# Designing a minibinder for ribosomal silencing factor RsfS

The target is ribosomal silencing factor RsfS from a Lentisphaerota bacterium.

Target sequence: MRSIFTSTACIEREQEAIINTKERVNEVKVALEDKLAKDVTVWHVAEVSSVTDYYIVASGTSGPHLKALLTGLQQHMKAKGEVAARTSGMADSGWVIIDFVDVVVHIFAPEEREYYNIEDLWVGAKVAE

Starting binder: MSEKSFEKLEEKARKLIEEYKEAKREGEPSASDKAYKLRLLALLFYLTYPSEIVEEIREVLKQ

Predicted structure:
């Protein structure tokens, strides 16, 4: 039994490193807007998903713009101590998903956004600004 | 949360699965883009409303 005035360590609930979900949503929005994303929408999906709480959907205007949005978002969030759990997709394919666990970001080219129409899955879940 | 909207997206994914299988069997260059889109769809389903289609996509892409 090592130093159990470790009673603090045994409790563990005294340590807090809190990045709240709404702050994470805001930082993602800021990063996307800084790179001139189009039509940024936020969806609170906790009632239809057991995996994440928010989707954020945005459009870029070209492959290079999608790449700038992706890299800008990654750099911005990394500077805030947020590393994506996964990134799937490439800007040249017209669809990228960046997963921050409780916030998932979709960046689309306009034609891909219209074709998949994923926001239709969450009618009524849109967050008012 | 619309079952109809989810079913439409699932139908698009199943159509893409078949197109991928055909493109792969024929050795078409488009097979890689189709596989790519299937991975994104699987991730979307996993992160939104997990269903059997996620495993179907994974099996198809694994060979």
């Amino acid at each position: 039994m090592r130093s159990i005035f470790t009673s603090t360590a045994c409790i563990e609930r005294e340590q807090e490193a809190i990045i709240n979900t709404k702050e994470r949503v805001n930082e993602v929005k800021v990063a996307l807007e800084d790179k001139l994303a189009k039509d940024v929408t936020v969806w609170h999906v906790a009632e239809v998903s057991s995996v994440t709480d928010y989707y954020i959907v945005a459009s870029g205007t070209s492959g290079p713009h999608l790449k700038a949005l992706l890299t800008g978002l990654q750099q911005h969030m990394k500077a805030k101590g947020e590393v994506a759990a996964r990134t799937s997709g490439m800007a040249d394919s017209g669809w990228v998903i960046i997963d921050f666990v409780d916030v998932v970001v979709h960046i689309f080219a306009p034609e891909e956004r219209e074709y998949y129409n994923i926001e239709d899955l969450w009618v009524g879940a849109k967050v008012a600004e | 949360m619309s079952e109809k909207s989810f079913e439409k997206l699932e139908e698009k994914a199943r159509k893409l699965i078949e197109e991928y299988k055909e493109a792969k069997r024929e050795g078409e260059p488009s097979a890689s883009d189709k596989a790519y889109k299937l991975r994104l769809l699987a991730l979307l389903f996993y992160l939104t409303y997990p269903s059997e289609i996620v495993e179907e996509i994974r099996e198809v892409l694994k060979q």

All structures and outcomes here come from computation, and none has been measured experimentally.

## 1. Variant K12F

Q: Binder K12, in helix 1, rests against target Y115 and hydrogen-bonds to its backbone. What does K12F do?

A: Predicted binding is weaker, so the starting design remains the running best. No reliable pose emerges, but one possible reason is that phenylalanine cannot donate lysine's hydrogen bond.

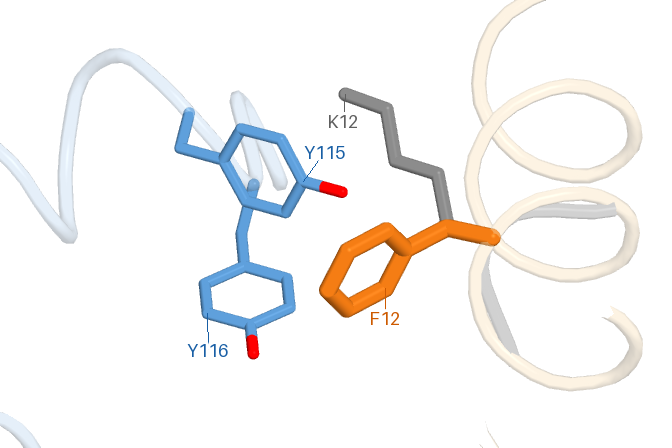
K12F overlaid on the earlier pose near target Y115 and Y116, with the old side chain gray, the new one orange and target residues blue. The close-ups each come from a single predicted structure, whose polar contacts are dashed; the text counts only contacts that most of the models share.

## 2. Variant K12G

Q: What if K12G removes the binder side chain that meets target Y115?

A: The edit is computed to be unfavorable and is dropped. The pose is again uncertain. Since both a ring and no side chain fare worse, lysine's reach and polar tip probably matter.

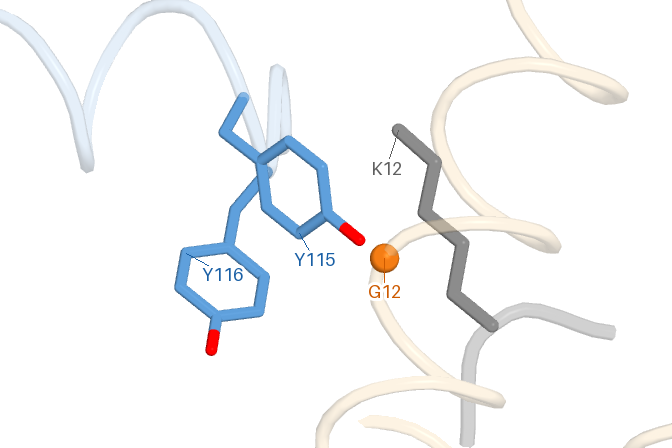
K12G beside target Y115 and Y116.

## 3. Variant S5G, T48N

Q: Binder S5, in helix 1, hydrogen-bonds to target D120 and touches L121. Binder T48, in helix 2, hydrogen-bonds to target Y55 and touches W122. How do S5G and T48N fare together?

A: Predicted binding is about the same, and neither edit is kept. Binder N48 preserves the bond to target Y55. Binder G5 only grazes the target, but nearby S2 picks up target D120, L121 and V123, perhaps compensating.

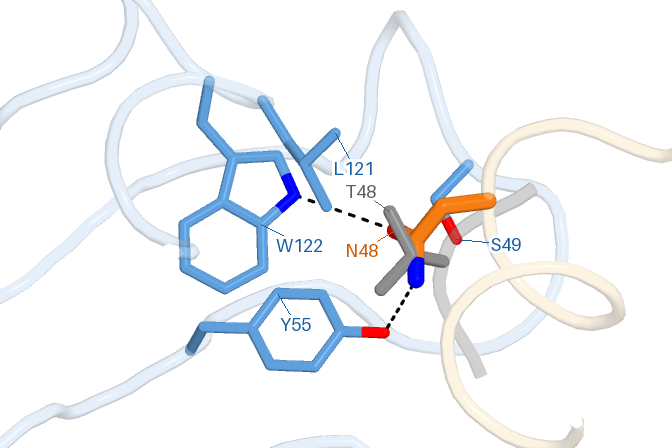
T48N among target S49, Y55, L121 and W122.

## 4. Variant L43Y, R58E

Q: Binder L43, in helix 2, lies against target strand residues R86 and I97, while binder R58, in helix 3, has no lasting contact. What follows from L43Y with R58E?

A: Predicted binding is stronger, and this variant becomes the running best. Binder Y43 retains leucine's contacts and adds a hydrogen bond to target D99, while binder E58 makes no stable contact. The tyrosine is the likelier contributor, though the edits are not tested separately.

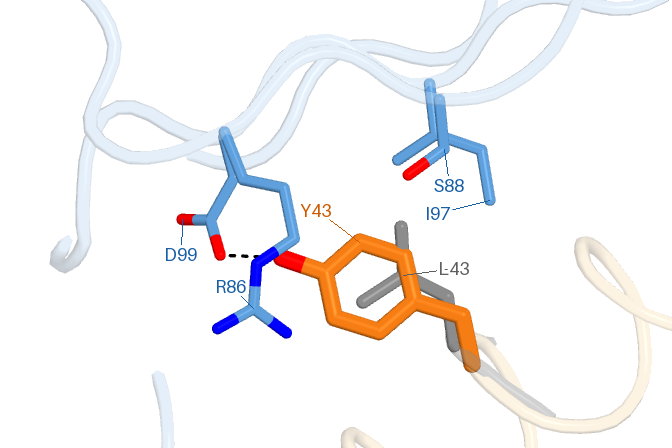
L43Y with target R86, S88, I97 and D99.

## 5. Variant Y43H

Q: Binder Y43 now spans target R86, I97 and D99. What happens with the smaller ring of Y43H?

A: The edit is computed to be unfavorable, so tyrosine stays. Binder H43 loses those partners and touches target V51 instead. Histidine is probably too short to cover the strand surface and reach target D99.

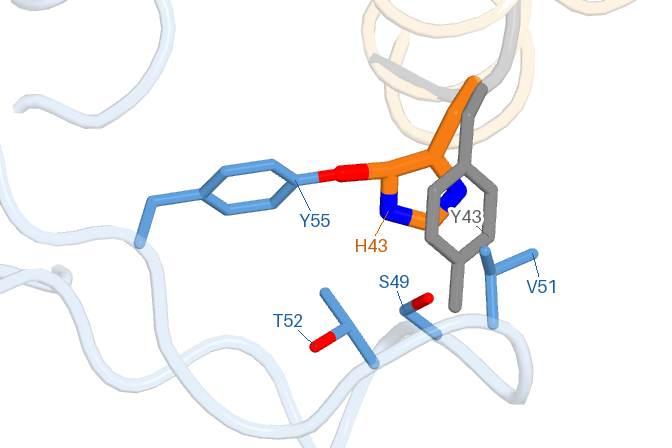
Y43H near target S49, V51, T52 and Y55, with the old binder overlaid on the new pose.

## 6. Variant K37H

Q: Binder K37, in helix 2, forms a salt bridge with target E112 and hydrogen-bonds to the backbone of target S93. What is the effect of K37H?

A: Predicted binding is stronger, and H37 joins the running best. The salt bridge goes, but histidine keeps the backbone bond, touches target W95 and E112, and hydrogen-bonds to target Y116. A compact polar ring seems to suit these aromatic neighbors, offering both a flat face and bonding nitrogens.

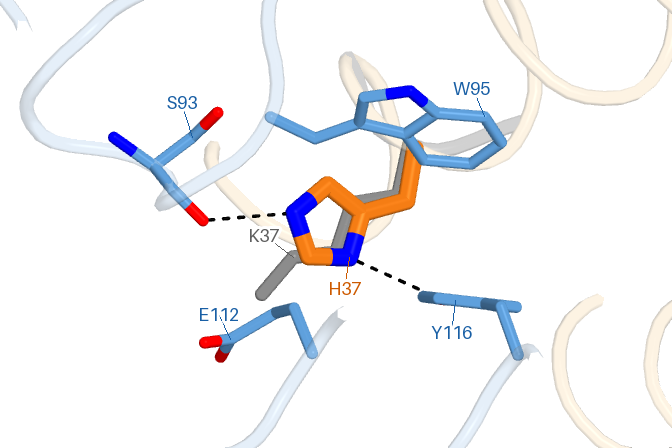
K37H among target S93, W95, E112 and Y116.

## 7. Variant K12W, H37W

Q: Binder K12 bonds to the backbone of target Y115, and binder H37 bridges target S93 and Y116. What do K12W and H37W do together?

A: Predicted binding is much weaker, and both edits are discarded. The complex cannot be placed reliably. Replacing binder K12 has already proved costly, and tryptophan may crowd position 37, but their shares cannot be separated.

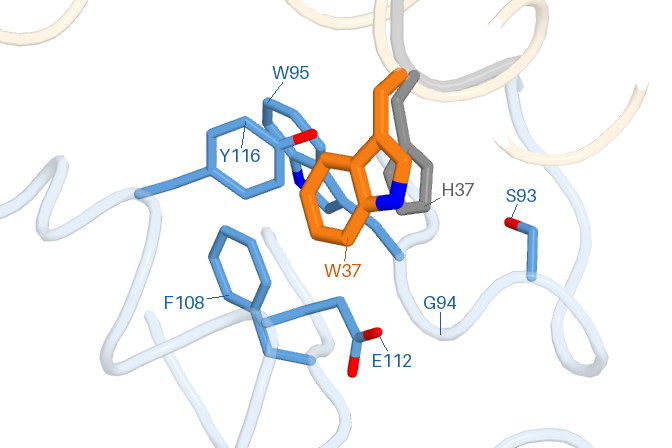
H37W overlaid on the earlier pose near target S93, W95, F108, E112 and Y116.

## 8. Variant L9W

Q: Binder L9, in helix 1, sits against target Y116 and L121. How does L9W fare?

A: It is computed to be highly unfavorable, and leucine is retained. No dependable pose is found. Tryptophan may be too large for the space between helix 1 and the target.

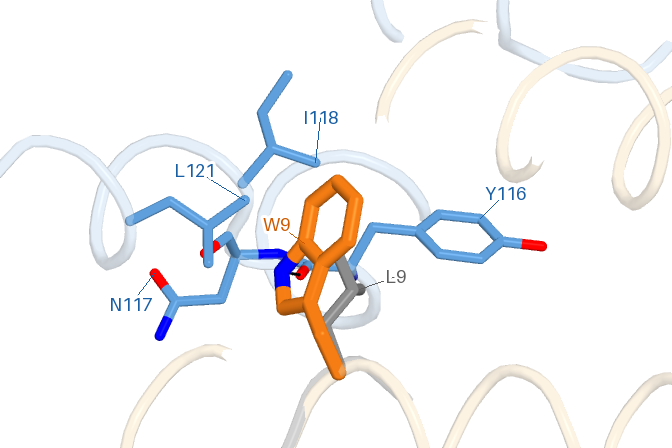
L9W beside target Y116, N117, I118 and L121.

## 9. Variant L40F

Q: Binder L40, in helix 2, contacts target S88, G89, W95 and I97. What comes of L40F?

A: Predicted binding is weaker, leaving the running best unchanged. The pose shifts: binder F40 keeps target W95 and I97 but trades S88 and G89 for Y55, H106 and I118. Binder Y36 also leaves target M90 and S93. The ring probably does not fit leucine's spot and displaces the helix.

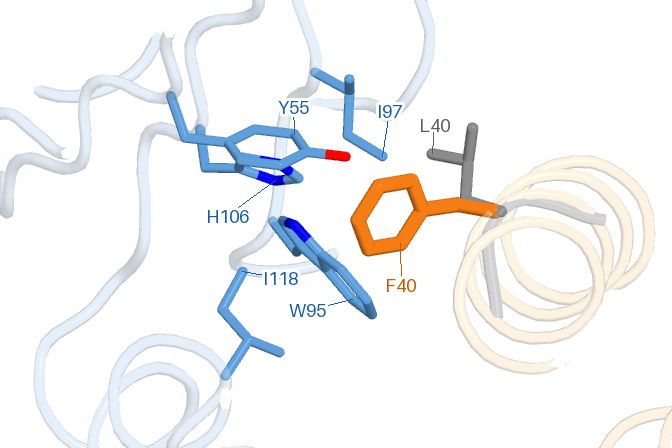
L40F among target Y55, W95, I97, H106 and I118, with the old binder overlaid on the new pose.

## 10. Variant S5H, L44V

Q: Binder S5 hydrogen-bonds to the side chain and backbone of target D120, and binder L44, in helix 2, touches target I118. What changes with S5H and L44V?

A: The pair is computed to be roughly neutral and is not carried forward. Binder H5 keeps the backbone bond, and binder V44 meets target W95 instead of I118. Binder L9 now touches target I118, so the contacts may simply be redistributed.

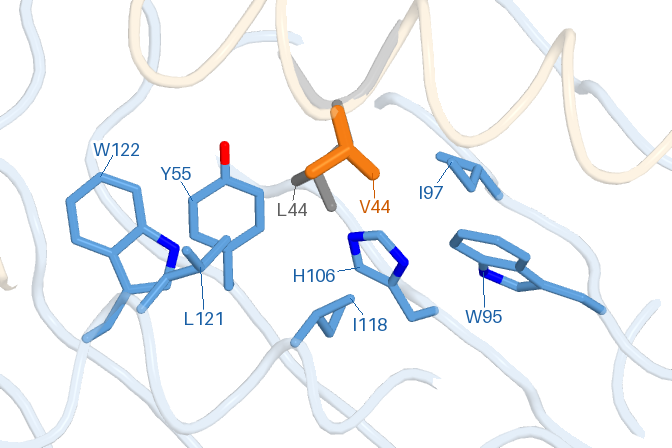
L44V with target Y55, W95, I97, H106, I118, L121 and W122.

## 11. Variant F6Y, H37W

Q: Binder F6, in helix 1, brushes target L121, while binder H37 nestles among target S93, W95, E112 and Y116. What is the result of F6Y with H37W?

A: Predicted binding is far weaker, and neither edit survives. The pose is unresolved. H37W is the natural suspect because it is shared with variant 7, though it is never tried alone.

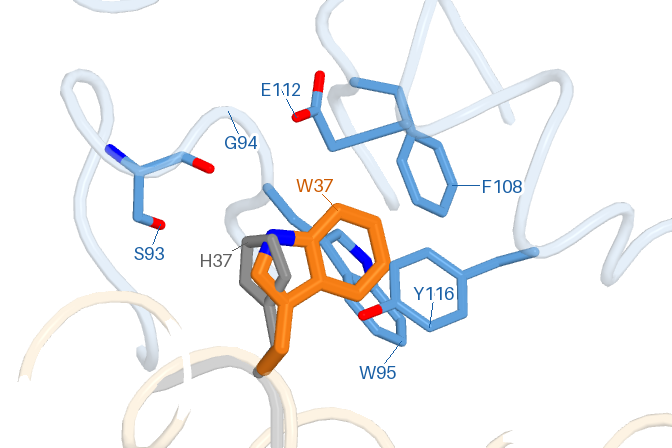
H37W overlaid on the earlier pose beside target S93, G94, W95, F108, E112 and Y116.

## 12. Variant L9M

Q: What if L9M puts a longer, flexible side chain where binder L9 meets target Y116 and L121?

A: The edit is computed to be strongly unfavorable and is set aside. Binder M9 keeps both partners and adds target I118, while binder Y36 loses target S93 and binder T48 loses target Y55. These modest changes do not explain so large a drop.

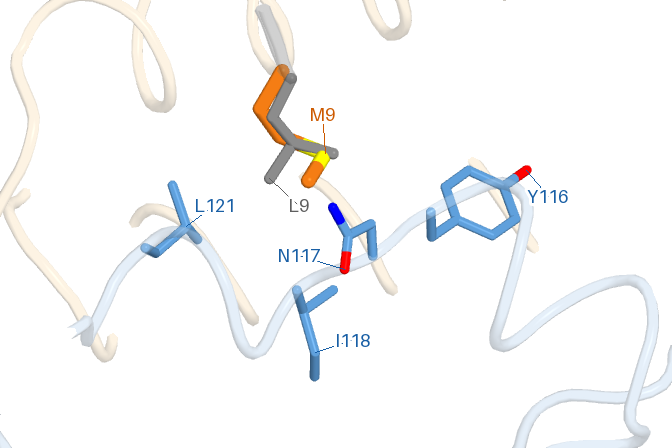
L9M near target Y116, N117, I118 and L121.

## 13. Variant L40N

Q: Binder L40 makes nonpolar contact with target S88, G89, W95 and I97. How does the polar edit L40N fare?

A: Predicted binding is much stronger, making this variant the running best. Binder N40 stays against target W95 and I97 and hydrogen-bonds to S88 and the backbones of G89 and W95. Asparagine is near leucine in size, and its amide likely satisfies polar groups that leucine could only cover and phenylalanine moved away from.

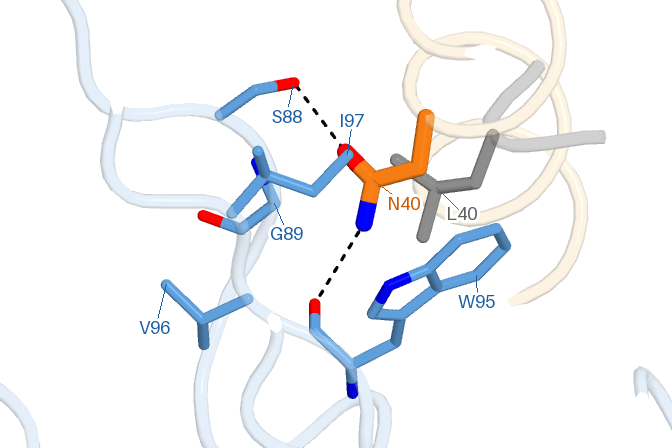
L40N among target S88, G89, W95, V96 and I97.

## 14. Variant R39E

Q: Binder R39, in helix 2, only skims target F5 and S88. What does reversing its charge with R39E do?

A: Predicted binding hardly changes, and arginine stays. Binder E39 makes similarly faint contact with target I4, F5 and S88. Neither residue has a charged partner here, which may explain the indifference.

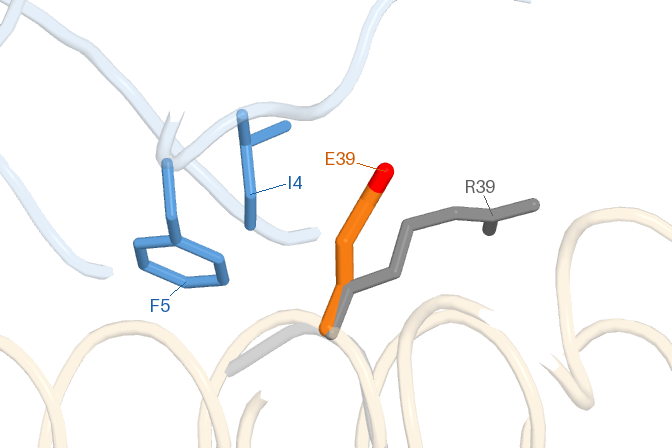
R39E beside target I4 and F5.

## 15. Variant S5G

Q: Binder S5 hydrogen-bonds to target D120 and leans on L121. What does S5G do by itself?

A: It is computed to be about neutral and is not adopted. Binder G5 loses the hydrogen bonds, while binder S2 gains target L121 and binder L9 gains target I118. As variants 3 and 10 also suggest, serine appears dispensable here.

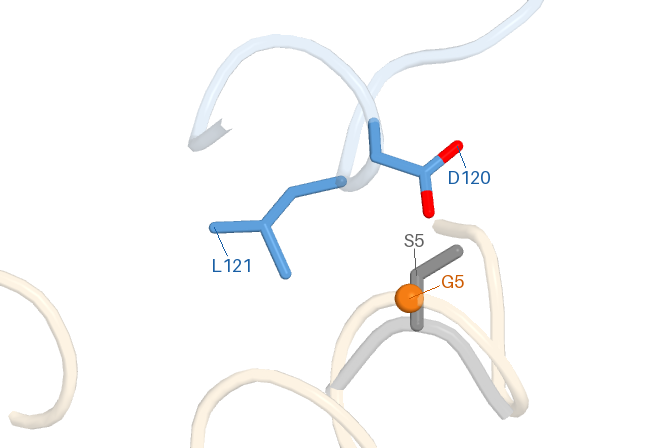
S5G next to target D120 and L121.

## 16. Variant L9Y, D33M

Q: In the running best, binder L9 touches target L121, and binder D33, in helix 2, touches target S93. How do L9Y and D33M fare?

A: Predicted binding is far weaker, so both are rejected. Binder M33 still meets target S93, and binder Y9 adds hydrogen bonds to the backbones of target Y116, N117 and I118. Meanwhile, binder S5 loses its backbone bond to target D120, and binder H37 loses target W95. A larger residue at position 9 may unsettle the fit, consistent with L9W and L9M, but D33M could also contribute.

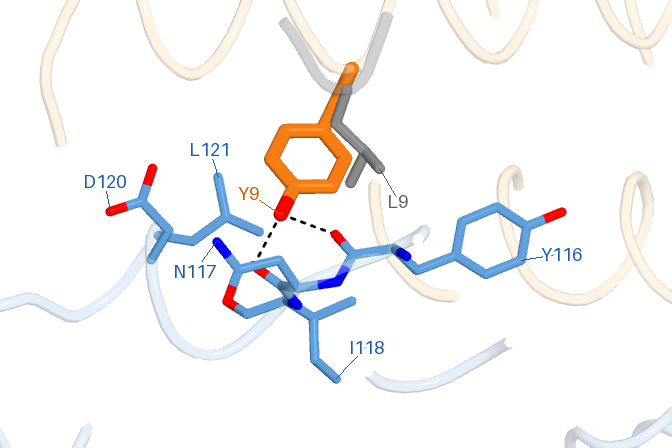
L9Y with target Y116, N117, I118, D120 and L121.

## 17. Variant F6L

Q: Binder F6 lies against target L121. What is the effect of F6L?

A: Predicted binding is essentially unchanged, and phenylalanine is kept. Binder L6 makes the same contact, suggesting that this nonpolar patch does not need a ring.

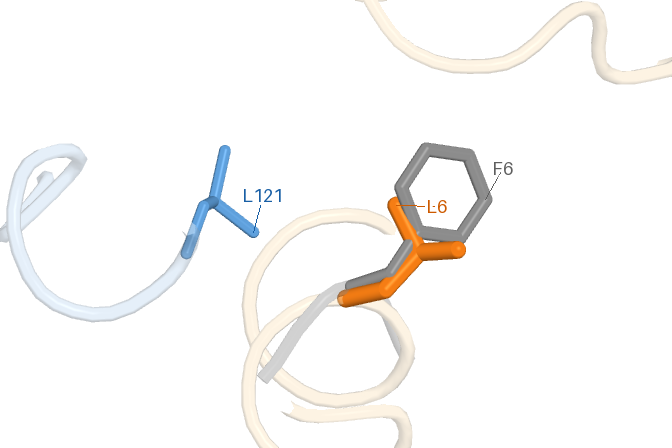
F6L beside target L121.

## What the predictions favor for this target

The best design overall is variant 13, which carries K37H, L40N, L43Y and R58E. Its predicted binding is much stronger than that of the starting design, and its interface is modelled with confidence.

Final binder: MSEKSFEKLEEKARKLIEEYKEAKREGEPSASDKAYHLRNLAYLFYLTYPSEIVEEIEEVLKQ

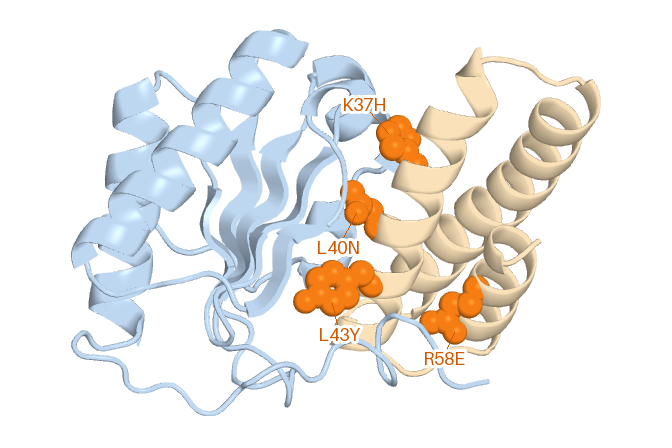
The whole final complex, with the target pale blue, the binder pale orange and side chains that differ from the start as orange spheres.

Binder helix 2 carries most of the interface, and the predictions favor side chains there that combine a close fit with hydrogen bonding. Position 40 gains most, with a small amide that bonds to target S88 and the backbones of G89 and W95. Position 37 favors histidine between target S93 and Y116, even at the cost of a salt bridge. Position 43 favors tyrosine, long enough to cross target I97 and reach D99.

Binder L41, L44 and L47 supply nonpolar contact with target W95, I118 and V104, respectively. Binder E58 hydrogen-bonds to target S3 in the final model, though its own contribution is untested.

On binder helix 1, the predictions favor lysine at 12, reaching the backbone of target Y115, and leucine at 9, against target L121. Binder positions 5, 6 and 39 tolerate S5G, F6L and R39E with little computed effect.

The edits to avoid are those that replace binder K12 with glycine or a ring, shorten Y43 to histidine, or put a longer or bulkier side chain at 9 or 40. Tryptophan at 37 is also suspect, although it appears only alongside other edits.